User: The target is the bacterial tRNA threonylcarbamoyladenosine biosynthesis protein TsaE.

Target sequence: MSEEIITHSAEETIQWGREFAKRLKAPFLVLLTGDLGTGKTTLTKGLVSGLGAANENDVTSPTFTLVHVYGQQARVYHADLYRIESFHDFETLGLEDMFAGPAVAIVEWSEKFPLPSPWPMVRVRLEHLGGDSRRISVSDSV

Starting binder: QMPNEFVFDMNDPDYLSNAIKQYMYILPYYAAEEGSHAEAFKKYKIISFEEGNKLYLRIEERPQ

Here is the predicted structure of the unmutated complex.
Amino acid sequence: MSEEIITHSAEETIQWGREFAKRLKAPFLVLLTGDLGTGKTTLTKGLVSGLGAANENDVTSPTFTLVHVYGQQARVYHADLYRIESFHDFETLGLEDMFAGPAVAIVEWSEKFPLPSPWPMVRVRLEHLGGDSRRISVSDSV
Amino acid sequence: QMPNEFVFDMNDPDYLSNAIKQYMYILPYYAAEEGSHAEAFKKYKIISFEEGNKLYLRIEERPQ
């Protein structure tokens, strides 16, 4: 599946994320790409809240902490690969625990490493279009 | 047949990407054998360690 939309504000990006989240049935892997400031964390606020795992205001970037986990029964992992420089750093993400149960993983900077996975997955790319406008491109969905 | 150990030369600039890729294939292989990821992790563990300039990924069976 391949699709593209343009949003004109952070609120539109969040709302698109909430709607898109209805398509994410655990287990599911969302691979986010895009330059700094394109709205990856903003989109993730929509995804996490749309999955019912947390309020959008509680979602923050995991760039320095590597991973944030939301939810109780069905967990949502929000990970950022930017600062991973060793296999030990990668193990800190806790992917074994994630794969052991029904979870949705939202991975920022996913292009840093190849992440082949038997889980259903989608790649979501964000791009600046100037001002508050962003292009959201979805591909490689199963 | 899946090997129970994989070795990566850390002087290779691609070593980390290759190790992560291999790790991601180990999980579904054992999940298919055991019926789920949860059942696989009850039986097996994936150990990583470094010796010299090598990174090792080793699959070991947990004690019964």

All structures and outcomes here are computed predictions, not laboratory measurements.

Tell me if giving the binder phenylalanine in place of Leu16 and asparagine in place of His37 compromises binding.

Expert: Yes, predicted binding is compromised. In the binder's first helix, Leu16 packs against target Glu85, Ser86, Phe87 and Phe113; in its second, His37 meets target Phe99. The variant has no reliable placement, so neither edit can be singled out.

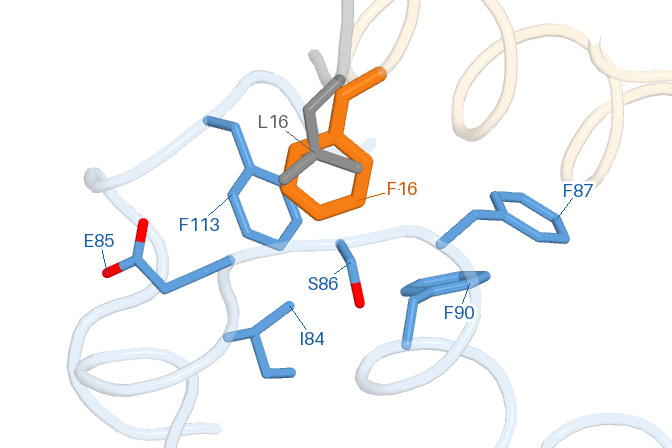
Phenylalanine in place of Leu16 near target Phe87 and Phe113, with the old side chain gray, the new orange and target residues blue. Throughout, dashed lines are the polar contacts of just the one model drawn; the discussion ignores those that don't recur across predictions.

User: Classify glutamine in place of Ala19 with isoleucine in place of Leu57: affinity-enhancing, affinity-reducing or neutral?

Expert: Strongly affinity-reducing, as modelled. Both original residues touch target Phe87, from the first helix and third strand respectively. The variant's position is uncertain, but a longer polar side chain or altered branching may crowd that ring.

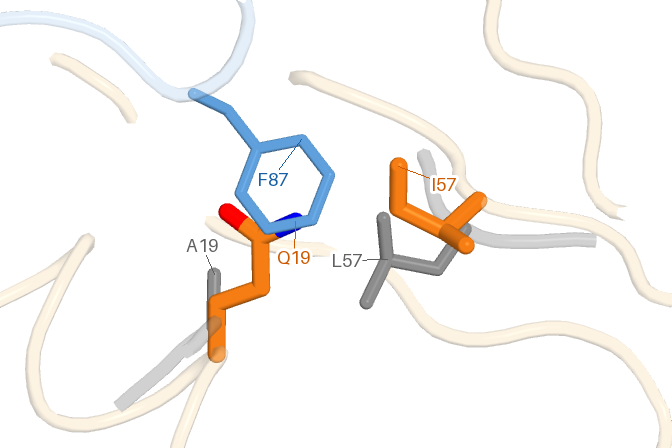
Glutamine in place of Ala19 and isoleucine in place of Leu57 beside target Phe87, overlaid on the earlier pose.

User: Does valine in place of Leu16, with glutamate in place of Tyr23, leave binding unchanged?

Expert: No, predicted binding falls sharply, with no dependable pose. Tyr23, on the first helix, lies against target Phe87 and Phe90. Glutamate would bring charge to these greasy rings, while valine shortens the reach of binder position 16.

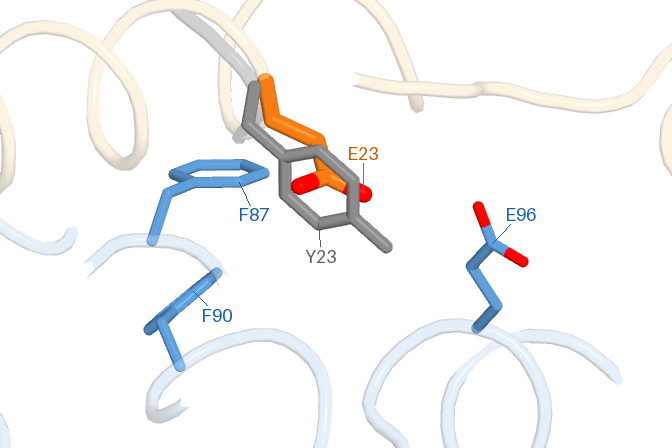
Glutamate in place of Tyr23 near target Phe87, Phe90 and Glu96, overlaid on the earlier pose.

User: Is the effect of glutamine in place of Leu16 and valine in place of Ala38 positive, negative or null?

Expert: Negative for predicted affinity. Ala38, in the second helix, only grazes target Ala100. Losing leucine's broader nonpolar contact seems the likelier cause, though the variant's placement is too uncertain to tell.

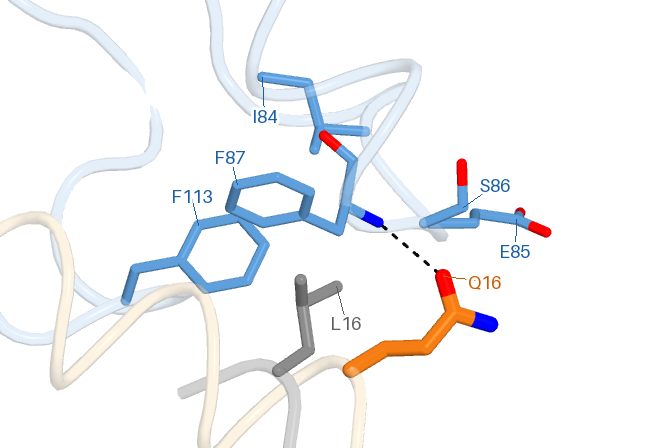
Glutamine in place of Leu16 near target Glu85, Phe87 and Phe113.

User: Categorise glutamate in place of Lys21 together with isoleucine in place of Leu27.

Expert: Affinity-enhancing in the prediction, so this becomes the running best. Both sit in the first helix. Glu21 keeps lysine's packing on target Pro114 and Pro116. Ile27 keeps target Phe99 and adds Pro118, while binder Phe41 also gains Phe99. The wider nonpolar contact may help, but the edits share the credit.

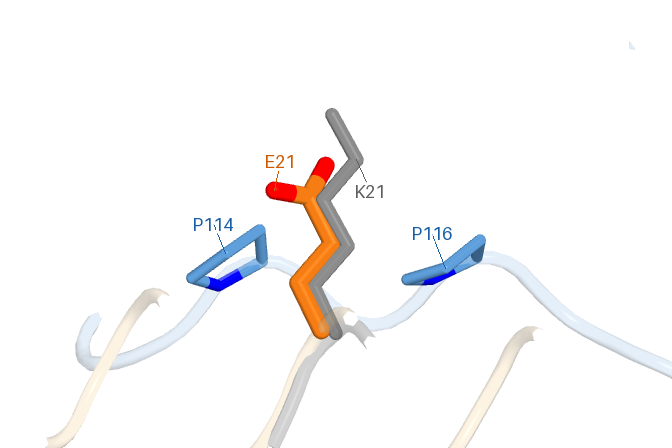
Glutamate in place of Lys21 beside target Pro114 and Pro116.

User: I'm considering ordering leucine in place of Ile20 with methionine in place of Leu55. Better or worse than the running best?

Expert: Much worse; binding is expected to drop. Ile20, on the first helix, nestles among target Phe87, Phe90 and Phe113, and Leu55 meets Phe87 from the third strand. Both replacements are hydrophobic, yet no trustworthy pose emerges, suggesting that shape matters here.

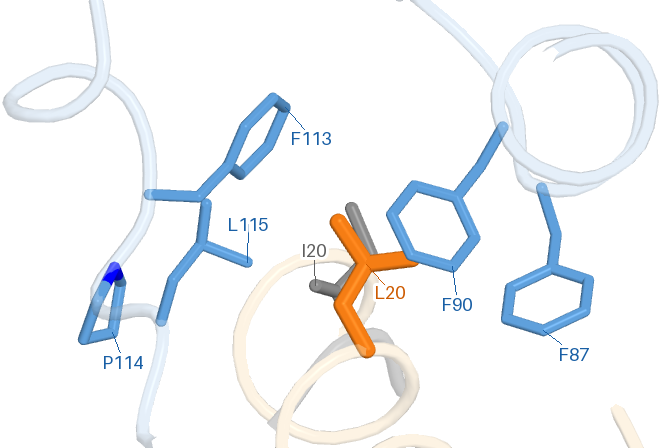
Leucine in place of Ile20 among target Phe87, Phe90 and Phe113.

User: Tell me if threonine in place of Leu16 and isoleucine in place of Met24 compromise binding.

Expert: Yes, severely, in the prediction. Met24 reaches from the first helix to target Leu115 and Pro116. The variant cannot be placed with confidence; both replacements branch near the backbone, which may cost reach and helix stability.

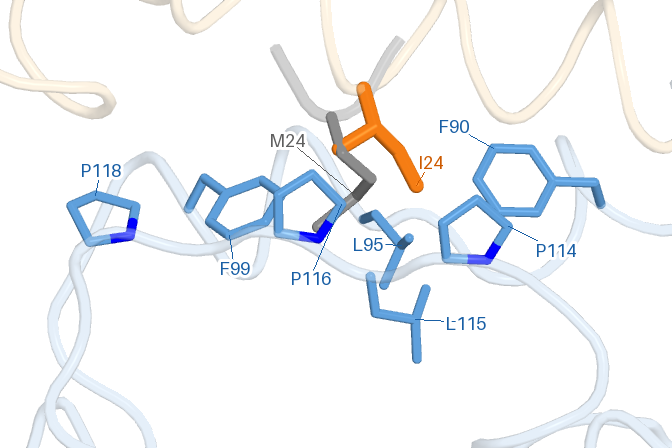
Isoleucine in place of Met24 near target Phe99, Leu115 and Pro116.

User: How would you classify isoleucine in place of Pro28?

Expert: As affinity-enhancing, by prediction, and it joins the running best. Proline barely reaches target Pro118, whereas isoleucine packs along Pro116, Ser117 and Pro118. Binder Ile46 loses a backbone hydrogen bond to target Glu96. The gain could come from the added contact or from relieving the first helix of a proline.

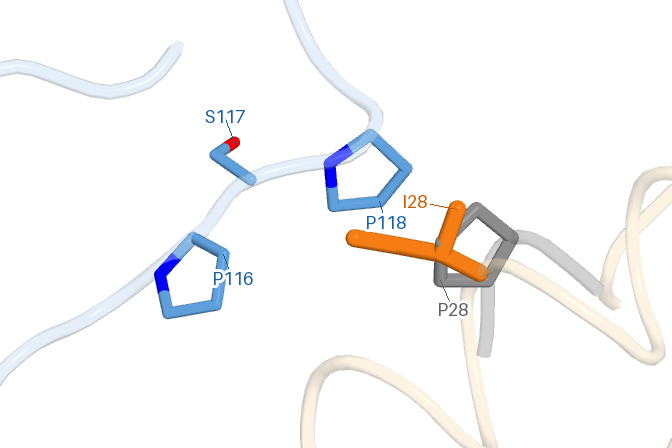
Isoleucine in place of Pro28 beside target Pro116, Ser117 and Pro118.

User: Do valine in place of Tyr25 and lysine in place of Ile46 leave binding unchanged?

Expert: Yes, predicted binding is about the same, and the running best stands. On the first helix, valine gives up most of tyrosine's contact with target Pro116. On the second strand, lysine turns a glancing touch on target Glu96 into a salt bridge. Binder Tyr23 also loses target Leu95, so gains and losses may cancel.

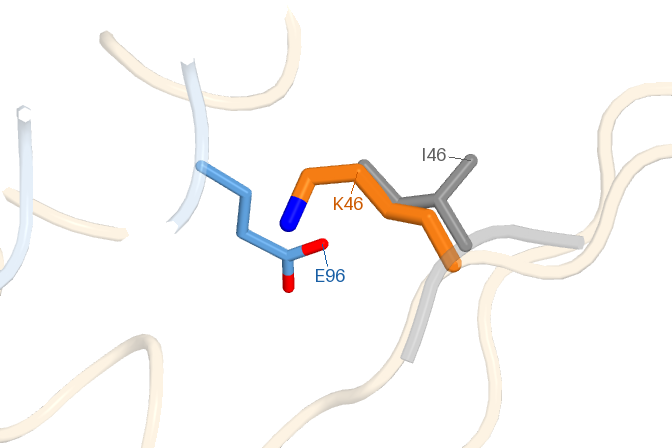
Lysine in place of Ile46 beside target Glu96.

User: Arginine in place of Phe41 with valine in place of Leu55: positive, negative or null?

Expert: Essentially null for computed affinity, so neither is kept. Arg41, in the second helix, retains packing on target Glu96 and adds a salt bridge to Asp97. Val55 still touches target Phe87. Binder His37 gains target Ala100 and a hydrogen bond to Glu96's backbone but loses Pro118, while binder Tyr23 loses target Leu95. Competition from water may limit the salt bridge's value.

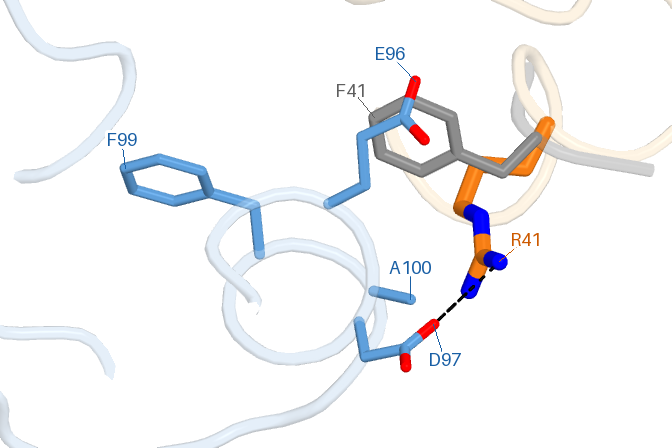
Arginine in place of Phe41 near target Glu96 and Asp97.

User: Categorise valine in place of Ile20 with arginine in place of His37.

Expert: Affinity-reducing, as predicted. Val20 touches the same three target phenylalanines. Arg37 keeps target Phe99 and Pro118, adding Trp119 and a hydrogen bond to Phe99's backbone. The contacts don't explain the decline, though the smaller valine may fit more loosely.

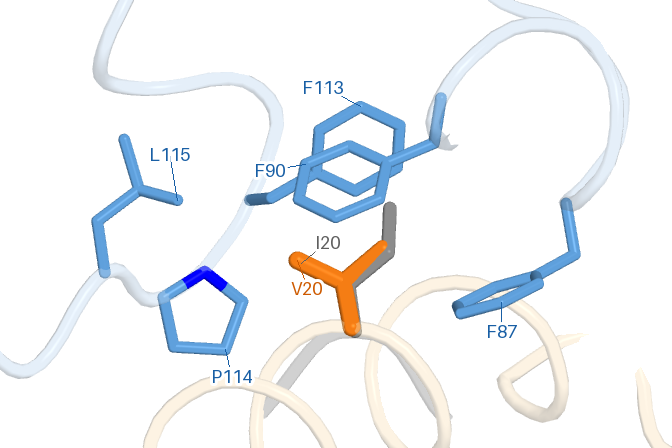
Valine in place of Ile20 among target Phe87, Phe90 and Phe113.

User: Would ordering glutamine in place of Tyr23 with glutamate in place of Tyr25 get me better or worse binding?

Expert: Far worse predicted binding, with no settled pose. Tyr23 covers target Phe87, Phe90 and Leu95, and Tyr25 rests on target Pro116. Since a variant lacking Tyr25 held up, the loss of Tyr23's ring is more suspect, although glutamate's charge could contribute.

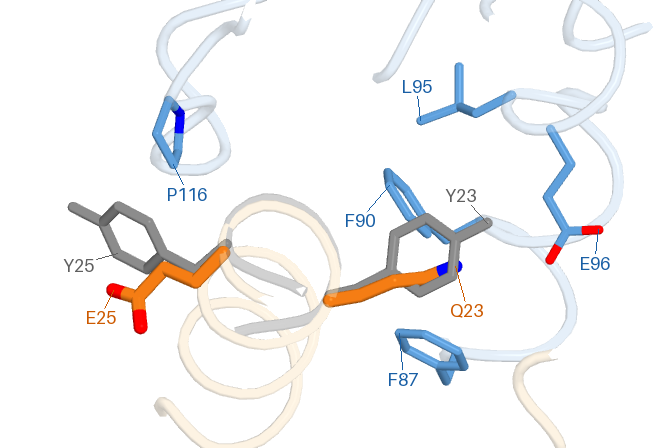
Glutamine in place of Tyr23 and glutamate in place of Tyr25 near target Phe87, Phe90 and Pro116, overlaid on the earlier pose.

User: Tell me if proline in place of His37 and valine in place of Ile59 compromise binding.

Expert: They don't; they greatly strengthen predicted binding, making this the running best. Pro37 packs on target Phe99 and Pro118, as histidine did. Third-strand position 59 has no steady target contact before or after, and binder Ser17 loses target Pro114. Contacts don't account for the gain. Proline's rigid, nonpolar ring may suit this patch, but valine could also help through the fold.

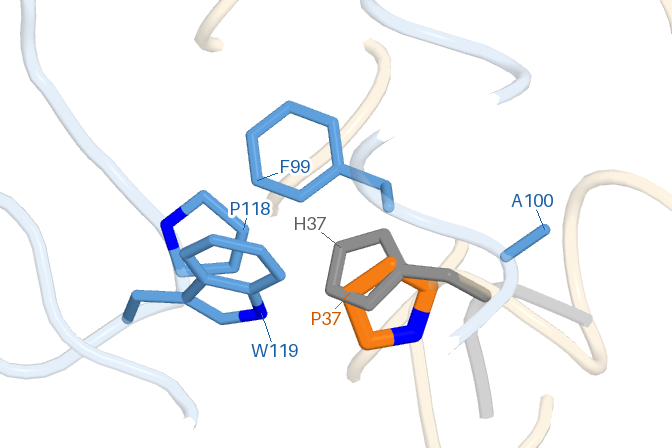
Proline in place of His37 near target Phe99 and Pro118.

User: Classify tyrosine in place of Leu16 with tyrosine in place of Leu57.

Expert: Heavily affinity-reducing in the model. Tyr16 keeps target Glu85 and Ser86 and gains Ile84, but leaves Phe87 and Phe113. Tyr57 stays on target Phe87, while binder Ala19 loses it and binder Tyr15 hydrogen-bonds to its backbone. The bulky rings probably disturb the close fit there.

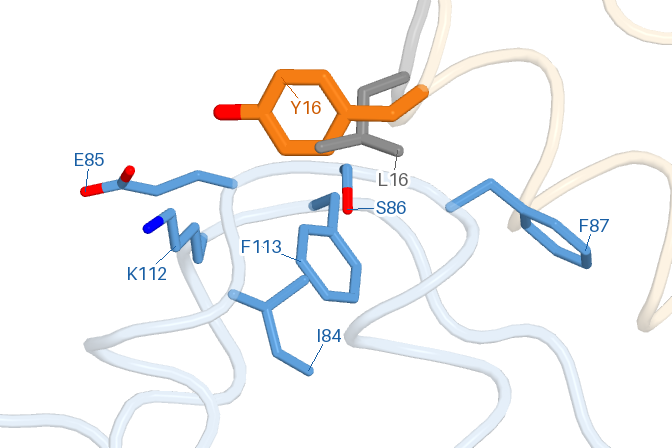
Tyrosine in place of Leu16 near target Ile84, Phe87 and Phe113.

User: Does threonine in place of Ile28 leave binding unchanged?

Expert: Yes, roughly unchanged by prediction, so isoleucine stays. Threonine only brushes target Pro116, Ser117 and Pro118, and binder Tyr25 loses Pro116. This suggests the earlier gain owed more to removing proline than to isoleucine's packing.

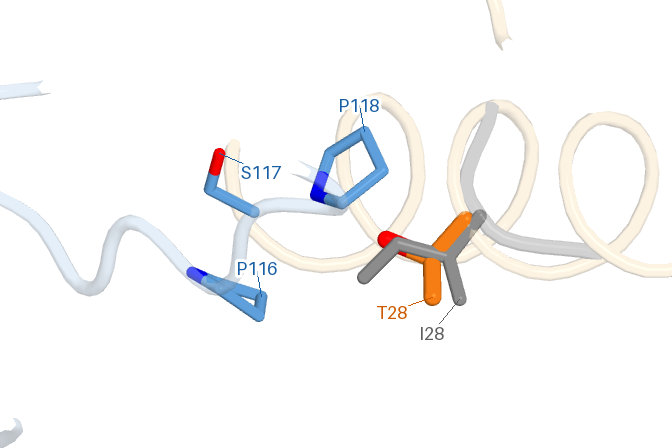
Threonine in place of Ile28 beside target Pro116, Ser117 and Pro118.

User: Is methionine in place of Leu16, with tyrosine in place of Phe41, positive, negative or null?

Expert: Strongly negative for predicted affinity, leaving no reliable pose. Methionine is more flexible than the leucine against target Phe87 and Phe113, and tyrosine adds a hydroxyl to the ring against target Glu96 and Phe99. A variant with arginine at 41 held up, which points tentatively to position 16.

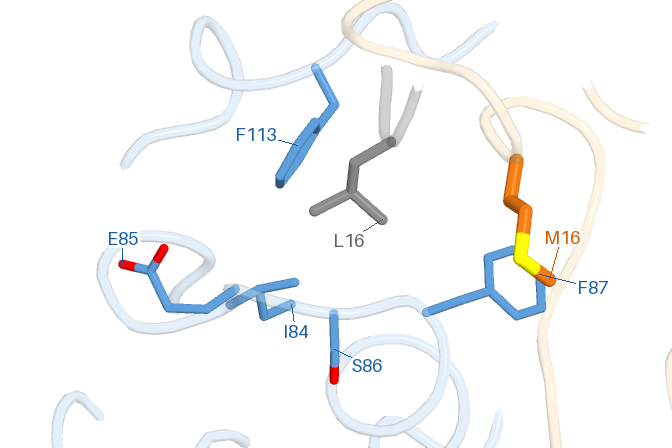
Methionine in place of Leu16 near target Phe87 and Phe113, overlaid on the earlier pose.

User: Which design is best overall, and what does this target want?

Expert: The best carries Glu21, Ile27, Ile28, Pro37 and Val59. It is predicted to bind far better than the start, with a confidently modelled interface.

Its sequence: QMPNEFVFDMNDPDYLSNAIEQYMYIIIYYAAEEGSPAEAFKKYKIISFEEGNKLYLRVEERPQ

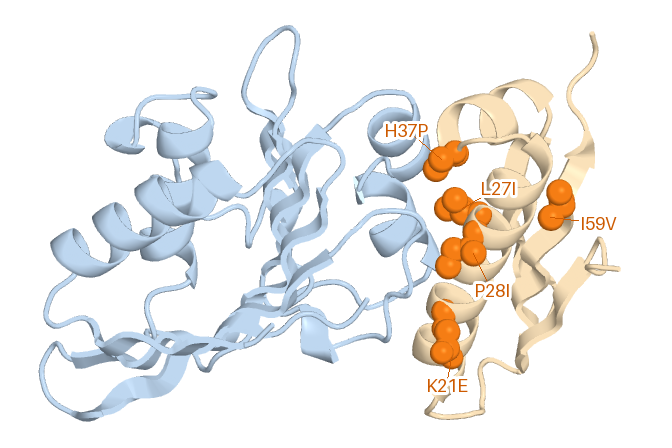
The final complex, target pale blue and binder pale orange, with side chains that differ from the start as orange spheres.

The predictions favor a snug hydrophobic fit around target Phe87, Phe90 and Phe113, supplied by binder Leu16, Ile20 and Tyr23. Small Ala19 and the strand residues Leu55 and Leu57 also surround Phe87, and binder Ser48 hydrogen-bonds to target Glu91. Every variant replacing Leu16, Ile20 or Tyr23 fares worse, though each carries a second edit.

At target Phe99 and the Pro116 to Pro118 loop, they favor nonpolar packing from binder Met24, Ile27 and Pro37, with isoleucine or threonine rather than proline at 28. Binder positions 25, 41 and 46 appear more forgiving, but variants adding salt bridges to target Glu96 or Asp97 bring no net gain. Above all, the predictions favor avoiding added polarity, extra bulk or altered branching against the target's three clustered phenylalanines.